User: The target is an integrase from Phyllobacteriaceae.

Target sequence: MAFEGLKLVAAPKQAPTDPASKRRQRLIMQIDHQLYMAEPENVGRKFRGRWWTIDLDGKPTLSIKYGKVPLELAKGKHAIACSDMTGVVDALKKAREAAIEGTFDSQLTVVSEQVRARFKKGR

Starting nanobody, numbered sequentially: QLQLVESGGGLVQAGGSMRLSCAASGSIIDYIMGWHRQAPGKQRELVAAIIGDRIKYDDSVKGRFTISRDNTKNTVYLQMNSLKVEDTAVYYCARSGPDGEPGFKYWGQGTQVTVSS

Predicted complex (target, then binder):
């Protein structure tokens, strides 16, 4: 018996999470996935959904995204020019800290409403 | 492993022209191909790069140099016109790695271009 001899209990109650907190947590989880893909042993692997592209000079440009939408990082700026993957990782960590502090919360609300409107329309 | 072999370098008088070739031992179709140069006492710098129909030139060579490629021969070219003494350098052919991997990963041994006044 896989669980024989174990004390089984009901799942612990958790505090309710408002939609803004859920969106923030989803962004943080997406950033953590990007950090995983950016690890040296993973960079050359085939992944879908990388947030960075390689420019003609061989250098990466990173966007912080929610869904497929690049978030605004400063007025009119939606990407980060990095020198190498160390720079990409550093930028991802800074975006993670900004997400924790709520820097993107208003944008996440706007993007979420746009996605919901599309879904109700039937795609 | 992918090999890149430059040819076409040599001595040329200022105002002259020269064409460099870079033969790749494998496909170049989906990769950034670049020409870099390193002059004595300077850091290596990107001169020109190409992927598909997208091209980038360093400002110092715009209007004088033309990068092109022949995918059926896995060959990249650099046509250099109106050469100046400051174009003197070792010229390197380079190819990018797989999608998502930054930097140029494969390099030729280089070919010397010397522009005399």
């Amino acid at each position: 018996m896989a669980f024989e001899g174990l004390k089984l209990v009901a799942a612990p109650k958790q505090a309710p999470t408002d939609p803004a907190s859920k969106r923030r947590q989803r962004l943080i989880m997406q950033i953590d996935h990007q950090l995983y893909m950016a690890e040296p042993e993973n960079v050359g692997r085939k992944f879908r959904g990388r947030w960075w592209t390689i420019d003609l000079d061989g250098k990466p440009t990173l966007s912080i995204k929610y869904g497929k939408v690049p978030l605004e990082l400063a007025k009119g700026k939606h990407a980060i020019a990095c020198s190498d993957m160390t720079g990409v990782v550093d930028a991802l960590k800074k975006a993670r800290e900004a997400a924790i502090e709520g820097t993107f919360d208003s944008q996440l609300t706007v993007v979420s409403e746009q996605v919901r409107a599309r879904f109700k329309k039937g795609r | 492993q992918l090999q890149l072999v430059e040819s076409g370098g040599g001595l040329v008088q200022a105002g002259g022209s020269m064409r460099l070739s870079c033969a790749a031992s494998g496909s170049i179709i989906d990769y950034i191909m670049g020409w870099h140069r390193q002059a004595p006492g300077k850091q290596r710098e990107l001169v020109a790069a190409i992927i598909g129909d997208r091209i980038k030139y360093d400002d110092s060579v715009k209007g004088r140099f033309t990068i092109s490629r022949d995918n059926t021969k896995n060959t990249v070219y650099l046509q250099m016109n109106s050469l100046k003494v400051e174009d003197t350098a070792v010229y390197y052919c380079a190819r990018s790695g797989p999608d998502g991997e930054p930097g140029f990963k494969y390099w030729g041994q280089g070919t010397q271009v010397t522009v005399s006044s």

Expert: All structures and binding effects here are computed predictions that only experiments could confirm.

User: What do the nanobody mutations E101Y, G103A and F104W do?

Expert: This candidate ranks much lower. In the starting CDR3, E101 rests against target V43, F104 against target D57, and G103 hydrogen-bonds to target G58, backbone to backbone. Larger residues may crowd the loop, but their placement is uncertain.

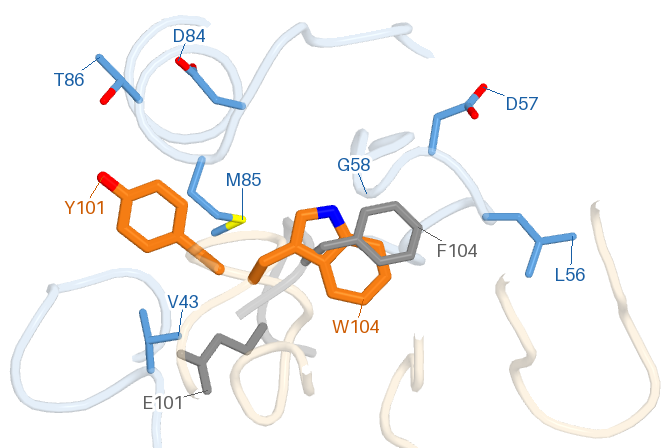
E101Y and F104W near target V43 and D57, with old side chains gray, new ones orange and target residues blue. Here and below, any dashes link polar atoms that lie close in one sampled model; only those that persist from model to model count as bonds in the text.

User: What about A49M, E101V and F104I?

Expert: They are predicted to be deleterious. Binder A49 in CDR2 sits against target L56, where methionine may not fit. The CDR3 partners of target V43 and D57 also change, and no reliable binding geometry emerges.

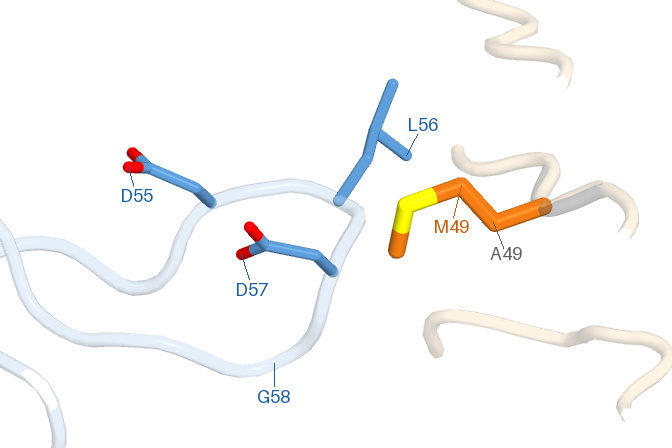
A49M overlaid on the earlier pose, near target L56 and D57.

User: And R54K, P102I and F104L?

Expert: The candidate ranks far lower. Binder R54 and F104 originally meet target L56 and D57, while P102 nestles among target I54, P60 and M85. The new contacts are unresolved, but proline's rigid ring may suit that hydrophobic patch.

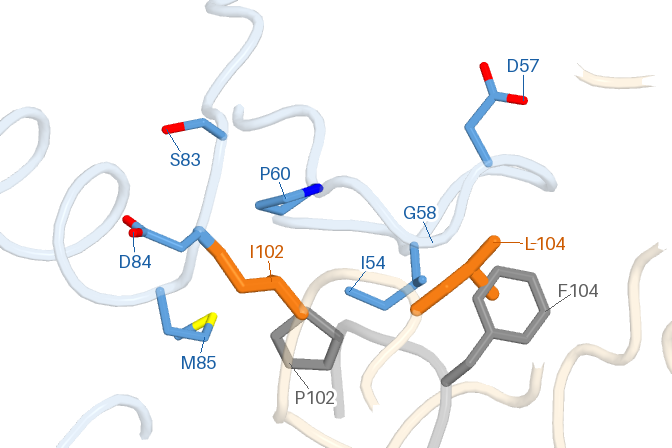
P102I and F104L near target I54, D57, P60 and M85.

User: How do D99Q, E101I and P102Y fare?

Expert: These CDR3 mutations are predicted to be strongly deleterious. Binder D99 only grazes target R50, so replacing the more engaged E101 and P102 may matter more, though the modelled complex is too uncertain to tell.

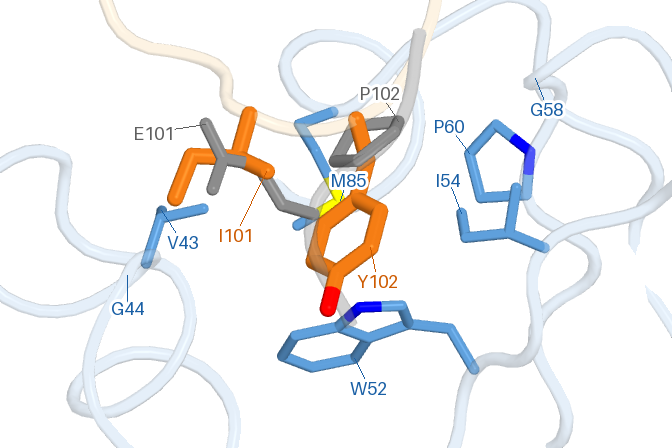
P102Y and E101I near target V43, I54 and M85.

User: What happens with I32L, D99N and G103N?

Expert: This combination ranks lower. Binder I32 in CDR1 originally touches target L56, and G103 bonds to target G58. Asparagine might disfavor a backbone shape that glycine allows, but there is no dependable pose to check.

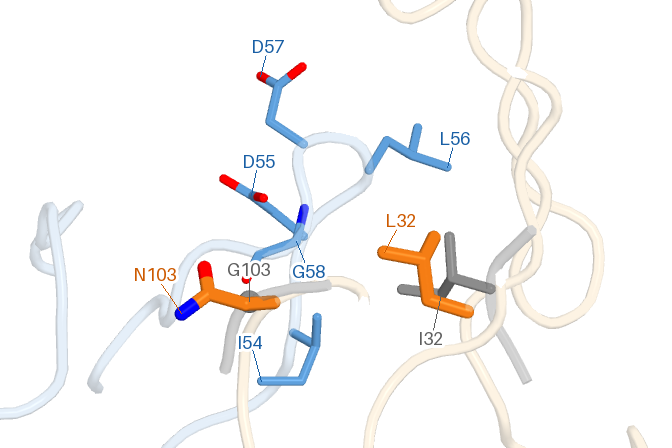
I32L and G103N near target L56 and G58.

User: What about R54L, D99Q and F104K?

Expert: They rank much lower. The binder gives up an arginine lying against target L56 and an aromatic ring against target D57. Lysine could in principle pair with that aspartate, but the candidate cannot be placed reliably.

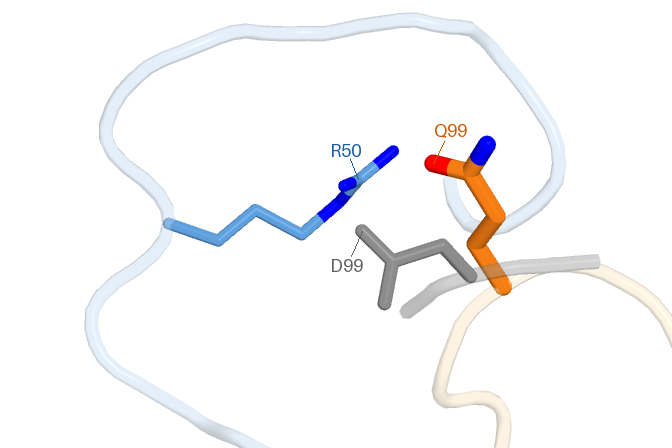
D99Q overlaid on the earlier pose, near target R50.

User: And I51K, D99N and F104Y?

Expert: This candidate ranks much higher and becomes the working design. Binder Y104 keeps the packing against target D57 and adds a hydrogen bond to the target L56 backbone, presumably through its hydroxyl. Where D99 skimmed target R50, N99 bonds to the target G44 backbone and lies against neighboring R45 and K46. In CDR2, K51 retains little of isoleucine's contact with target L56. The new bonds plausibly help, though no mutation is isolated.

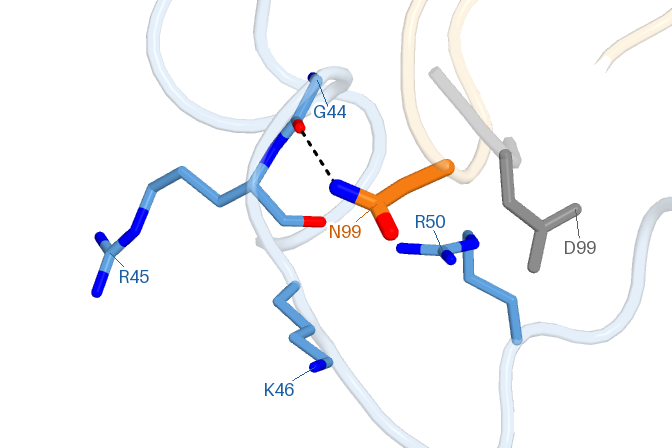
D99N near target G44, R45, K46 and R50.

User: What do I32V, P98S and N99E do to that design?

Expert: Together they are predicted to be deleterious. The shorter V32 keeps target L56 but loses target I54. Binder S98 contacts target G44 more fully than proline, and E99 trades asparagine's contacts for a backbone hydrogen bond with target R50. Binder P102 also loses target P60, a possible cost, although K56 gains packing against target D57.

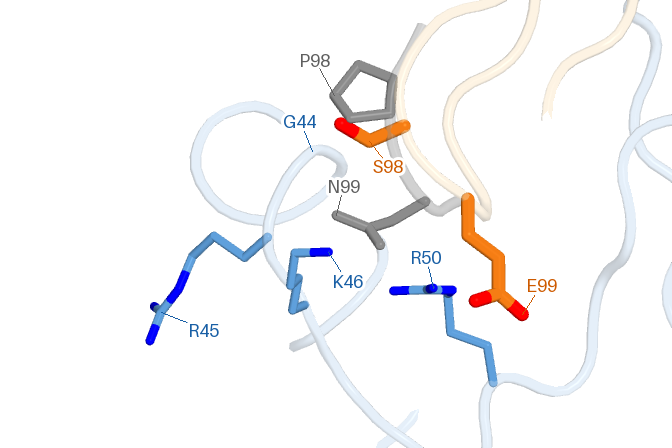
N99E and P98S near target G44 and R50.

User: How about A49I, K56W and E101S?

Expert: They rank far lower. In the working design, A49 and K56 touch target L56, K56 forms a salt bridge with target D57, and E101 meets target V43. Added bulk in CDR2 may obstruct the target loop, but the new arrangement is unclear.

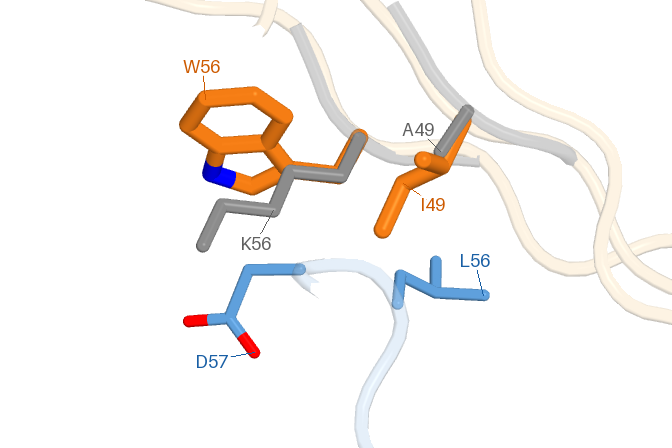
K56W and A49I overlaid on the earlier pose, near target L56 and D57.

User: And K56M, G100Q and P102M?

Expert: The predicted effect is strongly deleterious. These remove the charge facing target D57, the glycine whose backbone bonds to target W52, and the proline on the hydrophobic patch. Without a trustworthy pose, the cause stays open.

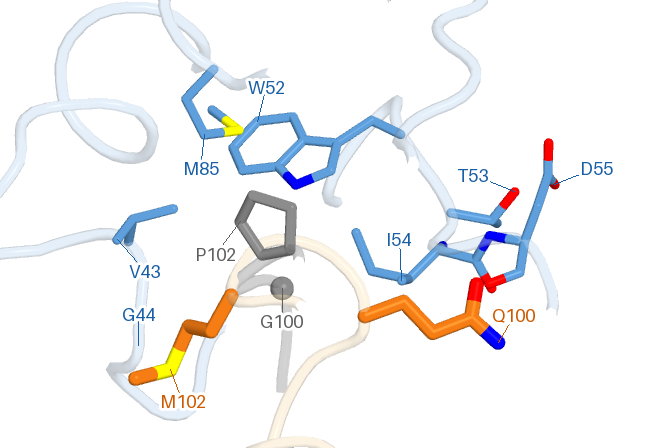
P102M and G100Q overlaid on the earlier pose, near target W52, I54 and M85.

User: What comes of I50Y, I55V and P102K?

Expert: The candidate ranks much lower. Both CDR2 positions merely brush target L56, before and after. Binder K102 abandons target I54, P60 and M85 and just grazes target V43, while N99 loses its contacts. Despite a new salt bridge from binder K56 to target D55, charge at position 102 seems poorly tolerated.

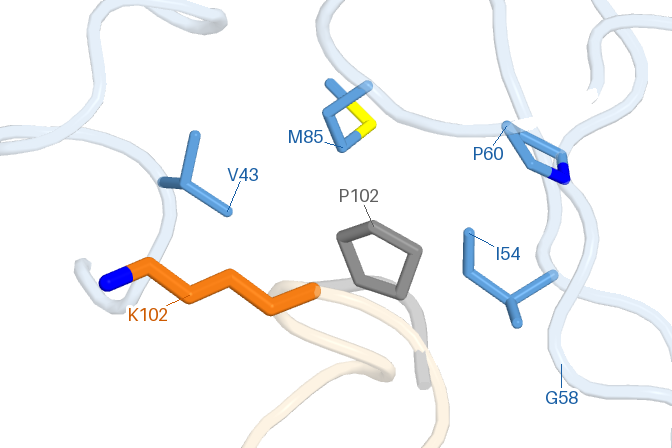
P102K near target V43, I54, P60 and M85.

User: What about I32V, G100L and Y104F?

Expert: This set ranks lower. Binder L100 preserves the backbone bond to target W52 and adds packing against target R50 and I54. However, V32 loses target I54, and F104, though touching target D57 and G58, lacks the hydroxyl to bond with target L56. The losses may outweigh the extra packing.

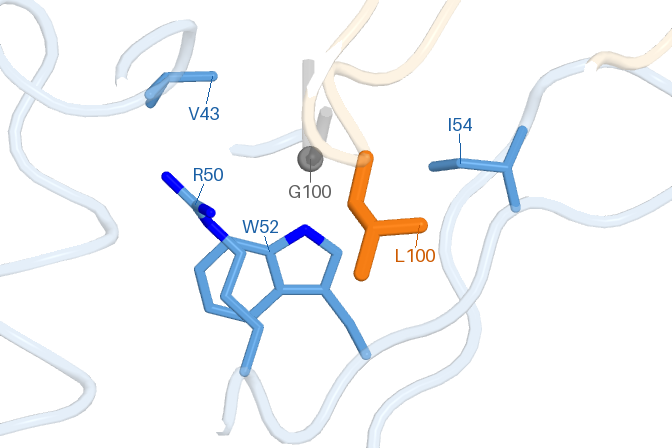
G100L near target R50, W52 and I54.

User: And A49V, N99F and Y104I?

Expert: They are predicted to be strongly deleterious. Binder V49 still meets target L56, and F99 covers target G44, R45 and K46 without asparagine's hydrogen bond. Binder I104 makes no lasting contact, and framework L46 loses target D57, suggesting that the aromatic ring helps seat this region.

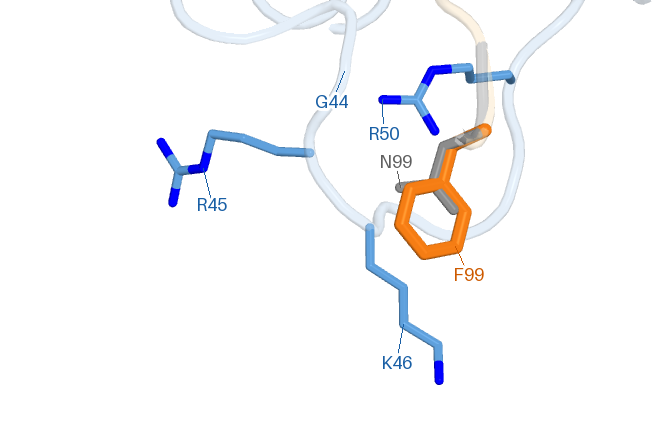
N99F near target G44, R45 and K46.

User: How do K51R, G100Y and P102L fare?

Expert: They rank far lower. Binder K51 hardly reaches target L56, whereas G100 and P102 engage target W52 and the hydrophobic patch. Replacing both glycine and proline may reshape CDR3, although the resulting contacts are uncertain.

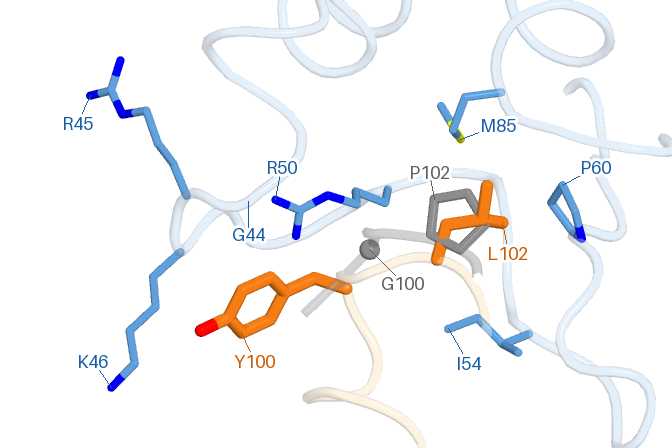
P102L and G100Y near target R50, I54, P60 and M85.

User: What about I29T, P98A and N99E?

Expert: These are predicted to be beneficial and join the working design. Binder position 29 in CDR1 has no persistent contact either way. Binder A98 settles against target G44, which proline only brushed, and E99 exchanges asparagine's contacts for a backbone bond with target R50, while I32 loses target I54. N99E also appeared in a lower-ranking candidate, so its companions probably matter; the contacts do not clearly explain the gain.

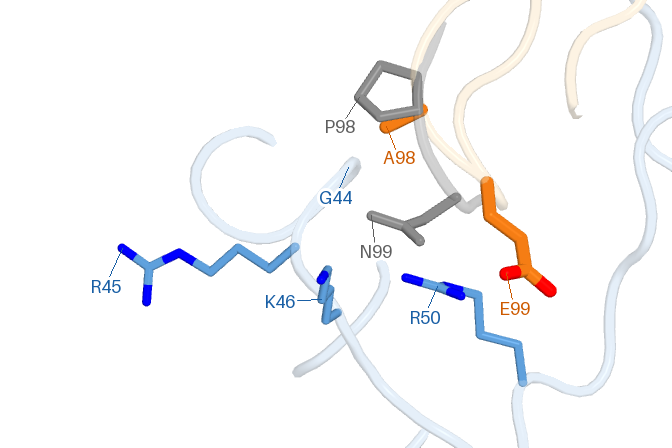
N99E and P98A near target G44 and R50.

User: And K56I, A98Q and E101I?

Expert: This candidate ranks much lower. Binder I56 keeps target L56 and adds packing against target D57, but cannot complement its charge. Binder Q98 largely loses target G44, and I101 shifts from target V43 to G44. A poorer CDR3 fit or the altered charges could be responsible.

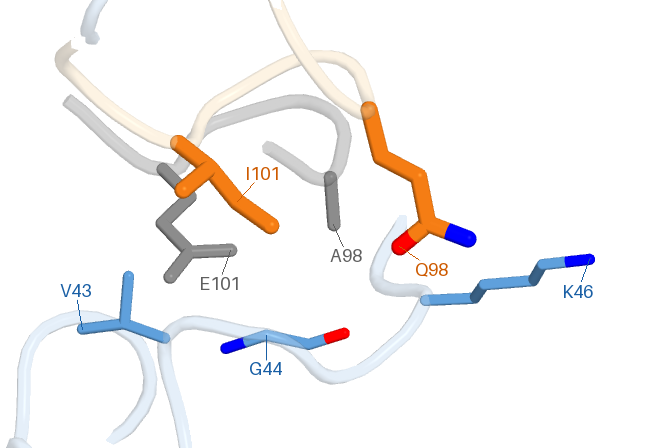
E101I and A98Q near target V43 and G44.

User: What do I32D, G100W and Y104E do?

Expert: They are predicted to be strongly deleterious. Acidic residues replace the isoleucine touching target L56 and the tyrosine bonded to its backbone, while tryptophan replaces the glycine beside target W52. Repulsion from target D57 and crowding are plausible, but no credible pose supports either.

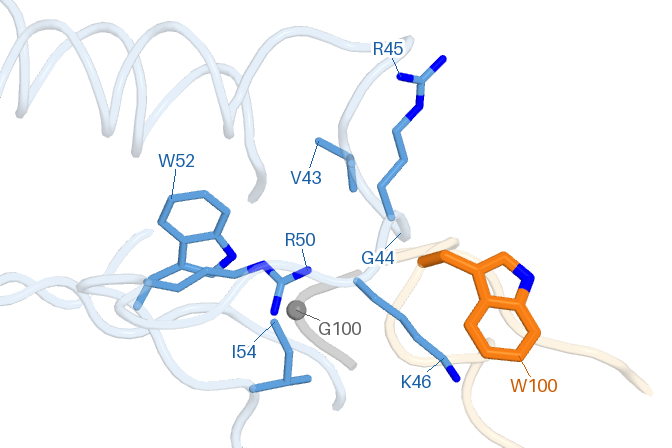
G100W overlaid on the earlier pose, near target R50, W52 and I54.

User: Which design ranks highest overall?

Expert: The one carrying I29T, I51K, P98A, D99E and F104Y. It ranks far higher than the start, with moderate confidence in its predicted interface.

Final sequence: QLQLVESGGGLVQAGGSMRLSCAASGSITDYIMGWHRQAPGKQRELVAAIKGDRIKYDDSVKGRFTISRDNTKNTVYLQMNSLKVEDTAVYYCARSGAEGEPGYKYWGQGTQVTVSS

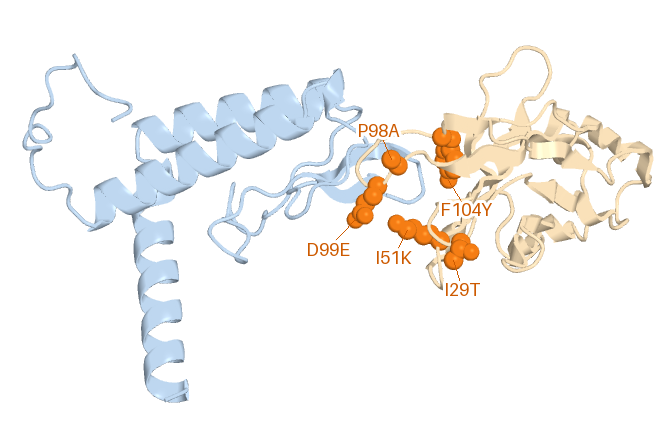
The final complex, with the target pale blue, the binder pale orange and mutated side chains as orange spheres.

User: What does this target want from a binder?

Expert: The predictions favor surrounding target L56 with binder I32, a small A49 and the long side chains of R54 and K56, with framework L46 against target D57. In CDR3, they favor P102 on target I54, P60 and M85, compact A98 against target G44, E101 against target V43, and tyrosine at 104 to bond with the target L56 backbone. Binder E99, G100 and G103 supply backbone hydrogen bonds to target R50, W52 and G58.

They disfavor replacing P102, enlarging A49 or either glycine, removing the charge of K56, and losing the ring at 104. Because mutations always come in groups, each preference remains an inference.